# Shaping a minibinder for a bacterial DUF4258 protein

Our target is a bacterial protein containing a DUF4258 domain.

Target sequence: MEIFGKIKPLKWTSHAKMKMNFYRLSEGRVRRVLHSPRRIEEGIAEDTIAMMQPVSMTKTTKGAEDWNQEIWVMIVETPSERRVISAWRYPGKTKVGEPLPAEILQEMRTISH

We start from this 64-residue helical minibinder: SRVTNLIVELKLMVKRMRRRGVSLFDILEAILEMIASRNGGSFSDEDLDYIMDTAFDAAARLFR

Backbone model:
Amino acid sequence: MEIFGKIKPLKWTSHAKMKMNFYRLSEGRVRRVLHSPRRIEEGIAEDTIAMMQPVSMTKTTKGAEDWNQEIWVMIVETPSERRVISAWRYPGKTKVGEPLPAEILQEMRTISH
Amino acid sequence: SRVTNLIVELKLMVKRMRRRGVSLFDILEAILEMIASRNGGSFSDEDLDYIMDTAFDAAARLFR
């Protein structure tokens, strides 16, 4: 949300930078996920949001969307700032309406501490 | 290009490891190690992102 035409500053934790280096996720890539997320989930900790964008999405011959990798970004969202607290690659495809895989929940839970 | 050459090497490594019965997670770790060993500081962050995108995707597809 913009207030008086200003855009909230995007901040980065040292944990997020460590995860980005490990998974080879550039700042530009993380910004693209935050700008156009395909999926948004409430995080475990208060004020946390997890956002996802698929990698190399294609369409099948029947028009269904297909991918085998997702990029997930976790942020803390407050009225004054957005702060990236983690980011990772998931080598699969999650389905909306189904519980998140344990690997993703583990990522979300570790950050809350 | 150096990016394309590394991607070809990674895809070949991934296929070889899959044929040997190596787990997805061990293959992903090997991708990370090869990228780190070949980087030498010369690839941009955007190039590394793209290389990782492509290699991870290739590995994930073999296990679907």

The site on the target offers positive charges at R24, R29 and R89, rings to pack against at F22, Y23, Y90 and P91, and acidic groups at D66, E103 and E107. Every structure and binding effect we discuss is inferred by computation, not observed. Each variant is compared with the best design so far, which we call the template.

## 1. D49Y and F56Q

Grafting D49Y and F56Q onto the starting design greatly loosens its predicted grip. In the binder's third helix, D49 hydrogen-bonds to target S26, while F56 lies against target Q69 and R89. The variant cannot be placed reliably, so we can only suspect that those interactions suffer. We keep the starting design.

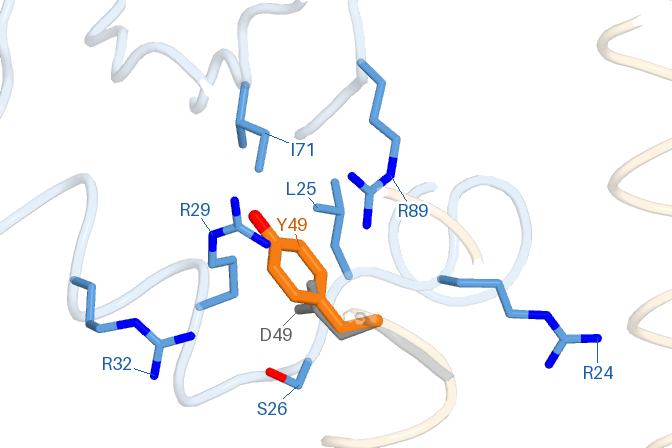
D49Y, overlaid on the earlier pose near target S26, R29 and R89, with the old side chain gray, the new orange and target residues blue. Throughout, dashed lines are the polar contacts of just the one model drawn; the description keeps to bonds found in a majority of the models.

## 2. F25W, L28S and D49E

Carrying F25W, L28S and D49E, the binder is greatly improved in predicted binding. On helix 2, F25 has no steady partner, whereas W25 meets target Y90 and P91 and hydrogen-bonds to target E103. Binder S28 only grazes the surface. The longer E49 keeps the hydrogen bonds to target S26 and adds a salt bridge to target R29. We cannot divide the credit, and all three enter the template.

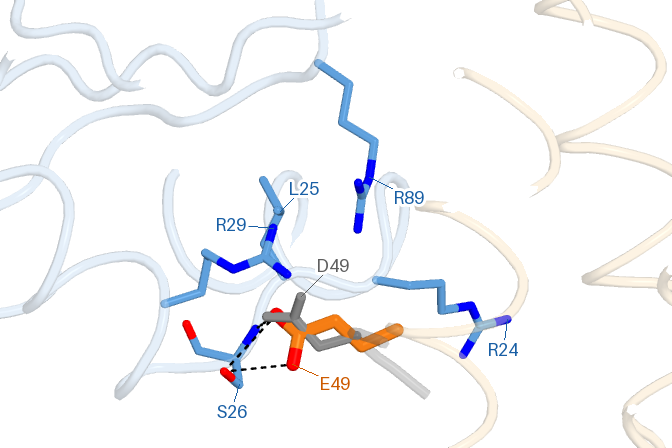
D49E beside target S26, R29 and R89.

## 3. L32A and N39D

What we model here is L32A with N39D, and the pair appears to enhance binding. On helix 2, the smaller A32 keeps target F22 but gives up Y23. In a binder loop, N39 hardly reaches target R24, while D39 forms a salt bridge with it, plausibly outweighing the lost packing. Both replacements carry forward.

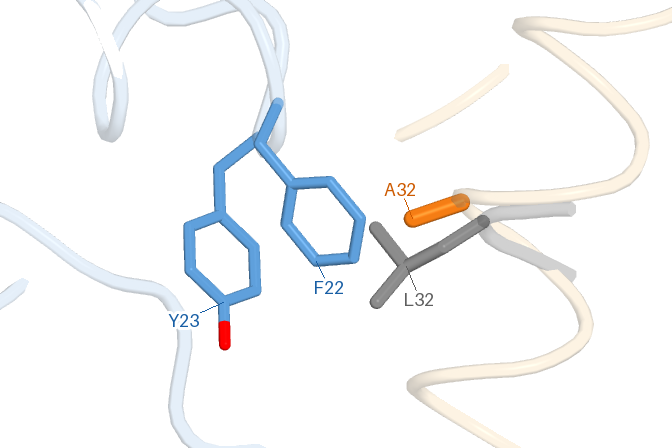
L32A beside target F22 and Y23.

## 4. W25E and F56V

Per the model, W25E with F56V probably leaves recognition of the target intact. Binder position 25 trades its ring packing for a negative charge near target E103, and V56 keeps target Q69 and P91 but loses Y23 and R89. These contacts don't explain the tolerance. The template stays.

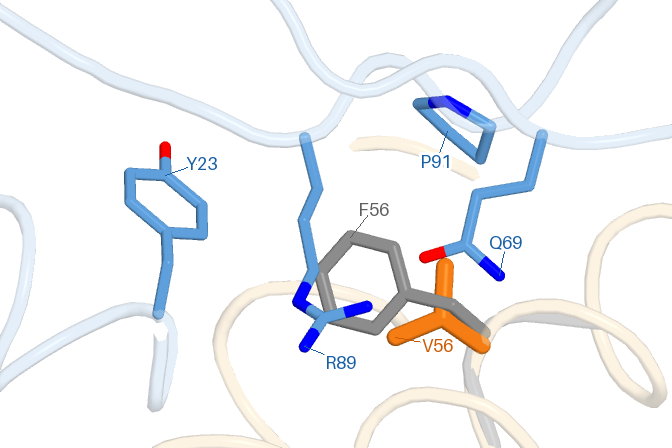
F56V among target Y23, Q69, R89 and P91.

## 5. E49A and D53W

The E49A and D53W changes seem to hurt predicted binding. On helix 3, A49 no longer reaches target R29. W53 gains a hydrogen bond to target S56 but forfeits the salt bridge to target R89. Removing two acids from beside these arginines is the likely cost, and neither replacement is kept.

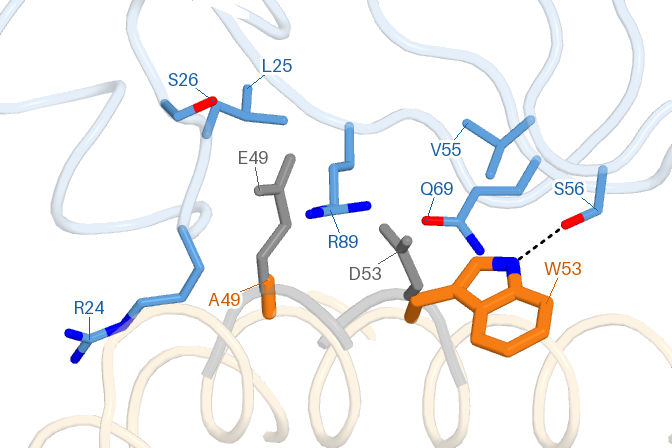
D53W and E49A near target R24, V55, S56 and R89.

## 6. L24V and I35S

Once L24V and I35S are introduced on helix 2, the computed interaction weakens. V24 still meets target P91, while S35 loses a marginal touch on target R24. Elsewhere, binder M52 and F56 lose target Y23 and P91 respectively, so the smaller side chains may support the binding face less well. We keep the template.

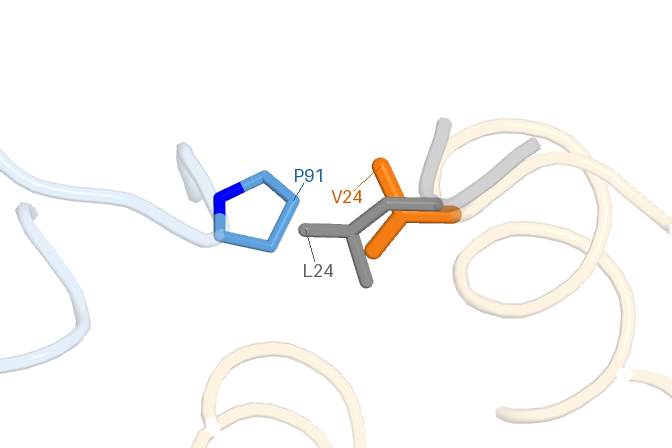
L24V beside target P91.

## 7. F56V and A60G

Grafting F56V and A60G onto the template leaves its predicted grip about the same. V56 again covers less surface than phenylalanine, and G60 only brushes target N68 and P91, where alanine packs. A new hydrogen bond from binder E29 to target Y23 may compensate. Neither replacement is adopted.

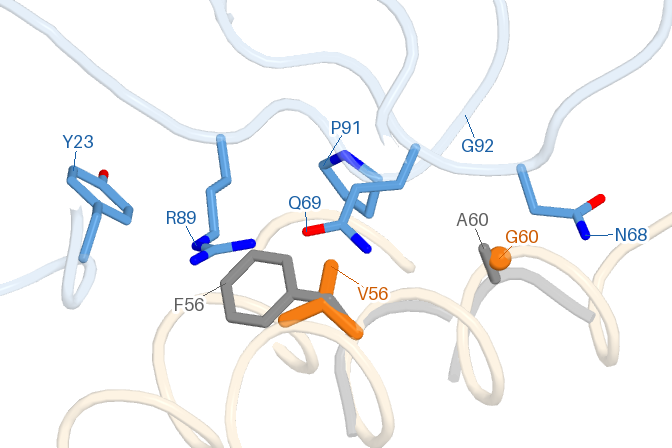
F56V and A60G near target Y23, N68, Q69 and P91.

## 8. W25D, A36Q and D57S

Carrying W25D, A36Q and D57S, the binder is severely impaired in predicted binding. In the template, which we retain, W25 rests on target Y90, P91 and E103, A36 skims target R24, and D57 hydrogen-bonds to target N68. The variant has no trustworthy pose. Since variant 4 tolerates an acid at position 25, we cannot simply blame that charge.

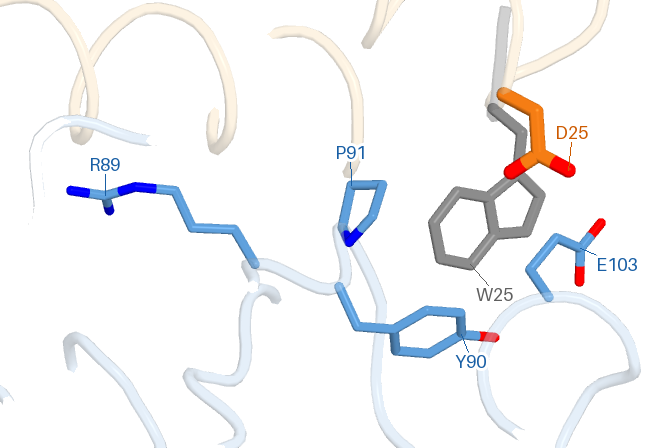
W25D, overlaid on the earlier pose near target Y90, P91 and E103.

## 9. E29V, E49Y and F56L

Here we model E29V, E49Y and F56L, which appear to leave binding unaffected. Binder position 29 stays peripheral, position 49 shifts from target R29 to R24 and S26, and L56 retains target Q69 and R89. Tyrosine at 49 is therefore tolerable in this setting, despite variant 1. The template stands.

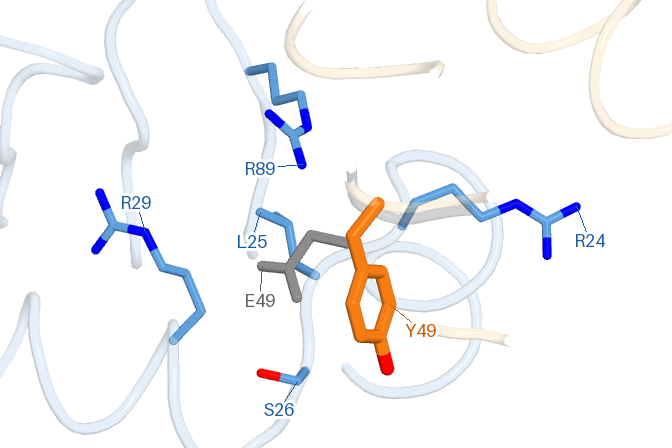
E49Y near target R24, S26 and R29.

## 10. L24K and D57A

Per the model, L24K with D57A probably impairs recognition severely. K24 still touches target P91, but binder W25 loses that contact. A57 cannot make aspartate's hydrogen bond to target N68, and binder R64 lets go of N68 too. Charge beside a nonpolar patch and lost hydrogen bonds may both matter. We discard the pair.

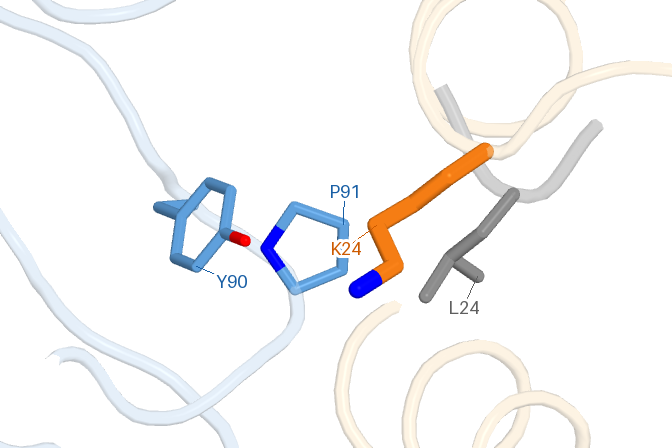
L24K beside target Y90 and P91.

## 11. M52D and R64S

The M52D and R64S changes seem to hurt predicted binding badly. On helix 3, M52 nestles against target Y23, R24 and R89, while the terminal R64 pairs with target D66 and hydrogen-bonds to N68. Short polar replacements probably fill neither role, though we have no dependable pose to check. The template is unchanged.

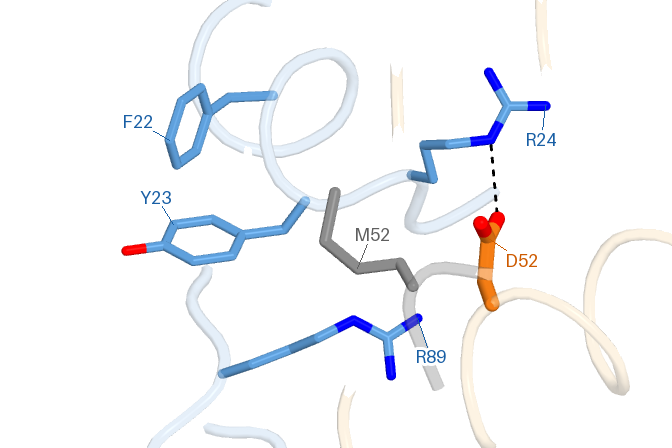
M52D near target F22, Y23, R24 and R89.

## 12. I35V and F56V

Once I35V and F56V are introduced, the predicted interaction strengthens. V35, like isoleucine, just grazes target R24, and V56 keeps target Q69 and P91. With the ring gone from position 56, binder E29 packs against target Y23 and hydrogen-bonds to it. That exchange may help, but F56V also appears in two neutral variants, so we credit the pair, which joins the template.

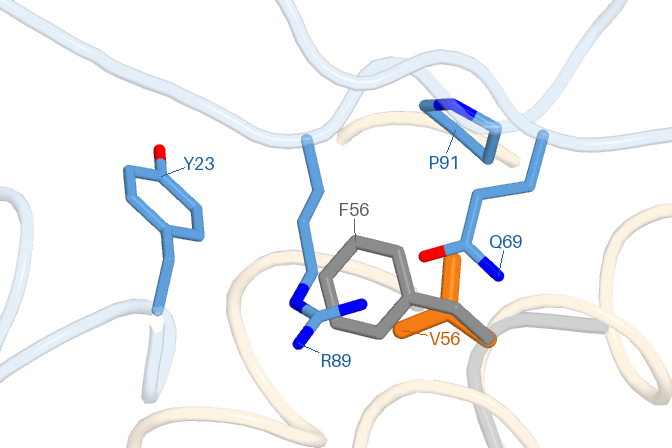
F56V with target Y23, Q69, R89 and P91.

## 13. R20Q and V56I

Grafting R20Q and V56I onto the new template leaves its computed grip essentially unchanged. Position 20, on helix 1, has no lasting target contact either way. I56 adds packing against target R89, apparently without benefit, so we adopt neither.

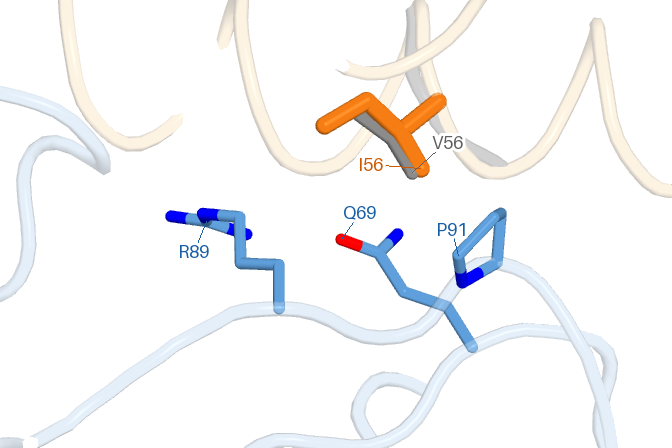
V56I beside target Q69, R89 and P91.

## 14. L48Y, E49H and R64H

Carrying L48Y, E49H and R64H, the binder is predicted to bind far more weakly. On helix 3, Y48 keeps target R24 and adds Y23 and a hydrogen bond to the F22 backbone. H49 exchanges hydrogen bonds with target S26 for others with R24 and R89. However, binder positions 49 and 53 lose their salt bridges to target R29, and 64 loses its bridge to target D66. The new bonds probably cannot repay that, and the template stays.

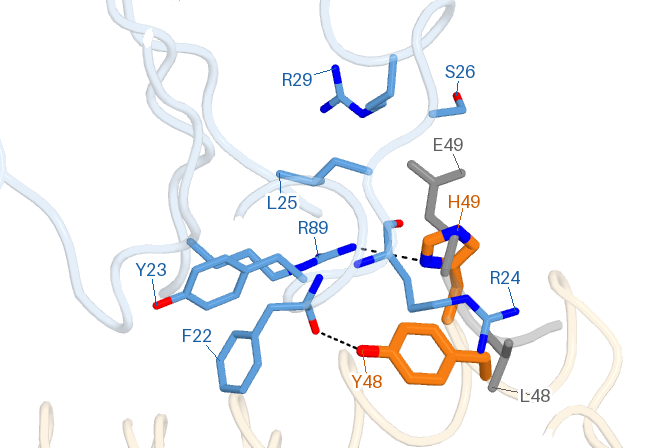
E49H and L48Y near target F22, R24, R29 and R89.

## 15. W25F, A32Q and E49D

This time we model W25F, A32Q and E49D, and they appear to impair binding greatly. Q32 adds target Y23, and D49 adds a salt bridge to target R89. But F25 loses target Y90, while binder S28 and E29 lose target P91 and Y23 respectively. Those losses along helix 2 may outweigh the gains. We keep the template.

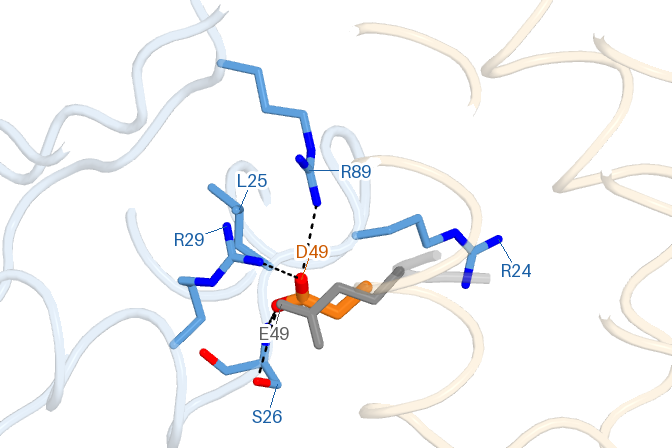
E49D near target S26, R29 and R89.

## 16. S28L and A60G

Per the model, S28L with A60G probably impairs recognition. L28 reaches beyond target P91 to Y23 and R89, while G60 retreats from target N68 and P91. Binder E29 and E33 lose target Y23 and F22 respectively. Since variant 7 tolerates A60G, crowding by leucine is plausible but unproven. Neither carries forward.

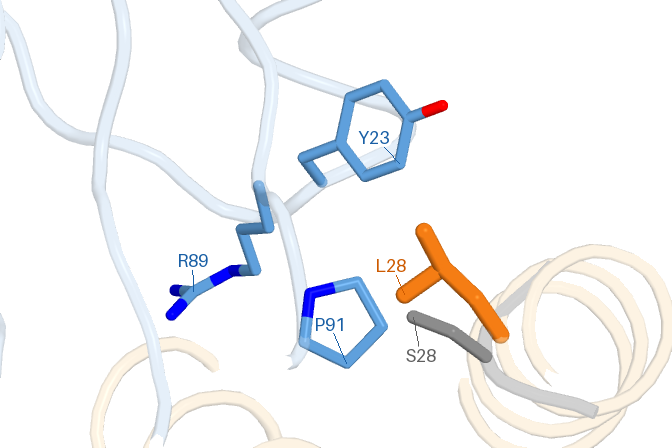
S28L among target Y23, R89 and P91.

## 17. L24V and V56F

The L24V and V56F changes seem to hurt predicted binding sharply. V24 adds target Y90, and F56 regains target Y23 and R89. Meanwhile, binder W25 leaves target P91 for W88, P101 and I104, and binder E29 stops packing against target Y23. The extra contacts may reflect a shifted, poorer fit, and we retain the template.

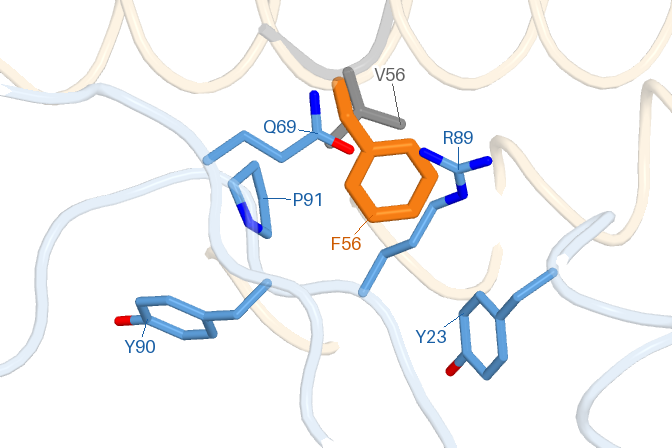
V56F among target Y23, Q69, R89 and P91.

## What this target wants

Our best design is variant 12, predicted to bind far better than the start. It carries F25W, L28S, L32A, I35V, N39D, D49E and F56V.

Final sequence: SRVTNLIVELKLMVKRMRRRGVSLWDISEAIAEMVASRDGGSFSDEDLEYIMDTAVDAAARLFR

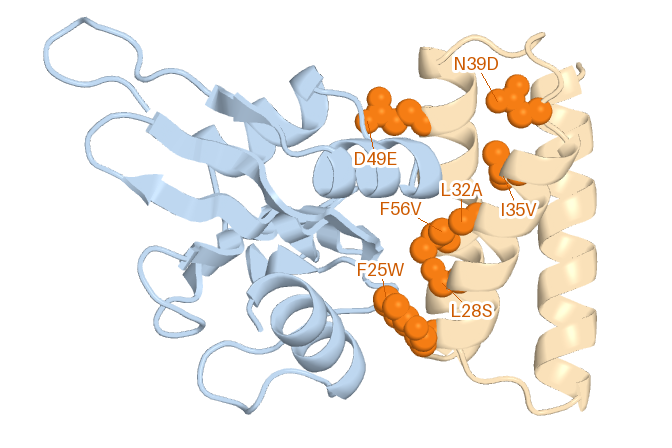
The final complex, with the target pale blue, the binder pale orange and side chains that differ from the start as orange spheres.

Because replacements always come in groups, our lessons about single positions are inferences. The predictions favor acids facing the target's arginines: binder D39 at target R24, E49 at R29, and D53 at R29 and R89. Position 49 has some latitude, accepting tyrosine in one setting. They also favor keeping binder D57, and R64 opposite target D66 and N68.

For packing, they favor binder L24 and W25 around target P91, although one variant tolerates losing the tryptophan, and binder M52 against target Y23, R24 and R89. Small residues suit binder positions 28 and 32, and valine or isoleucine suits 56, perhaps leaving room for binder E29 to reach target Y23.

The predictions discourage shortening or charging binder position 24, making 52 short and polar, and trading salt bridges for bulk. Above all, extra contacts do not reliably improve predicted binding when they displace existing ones.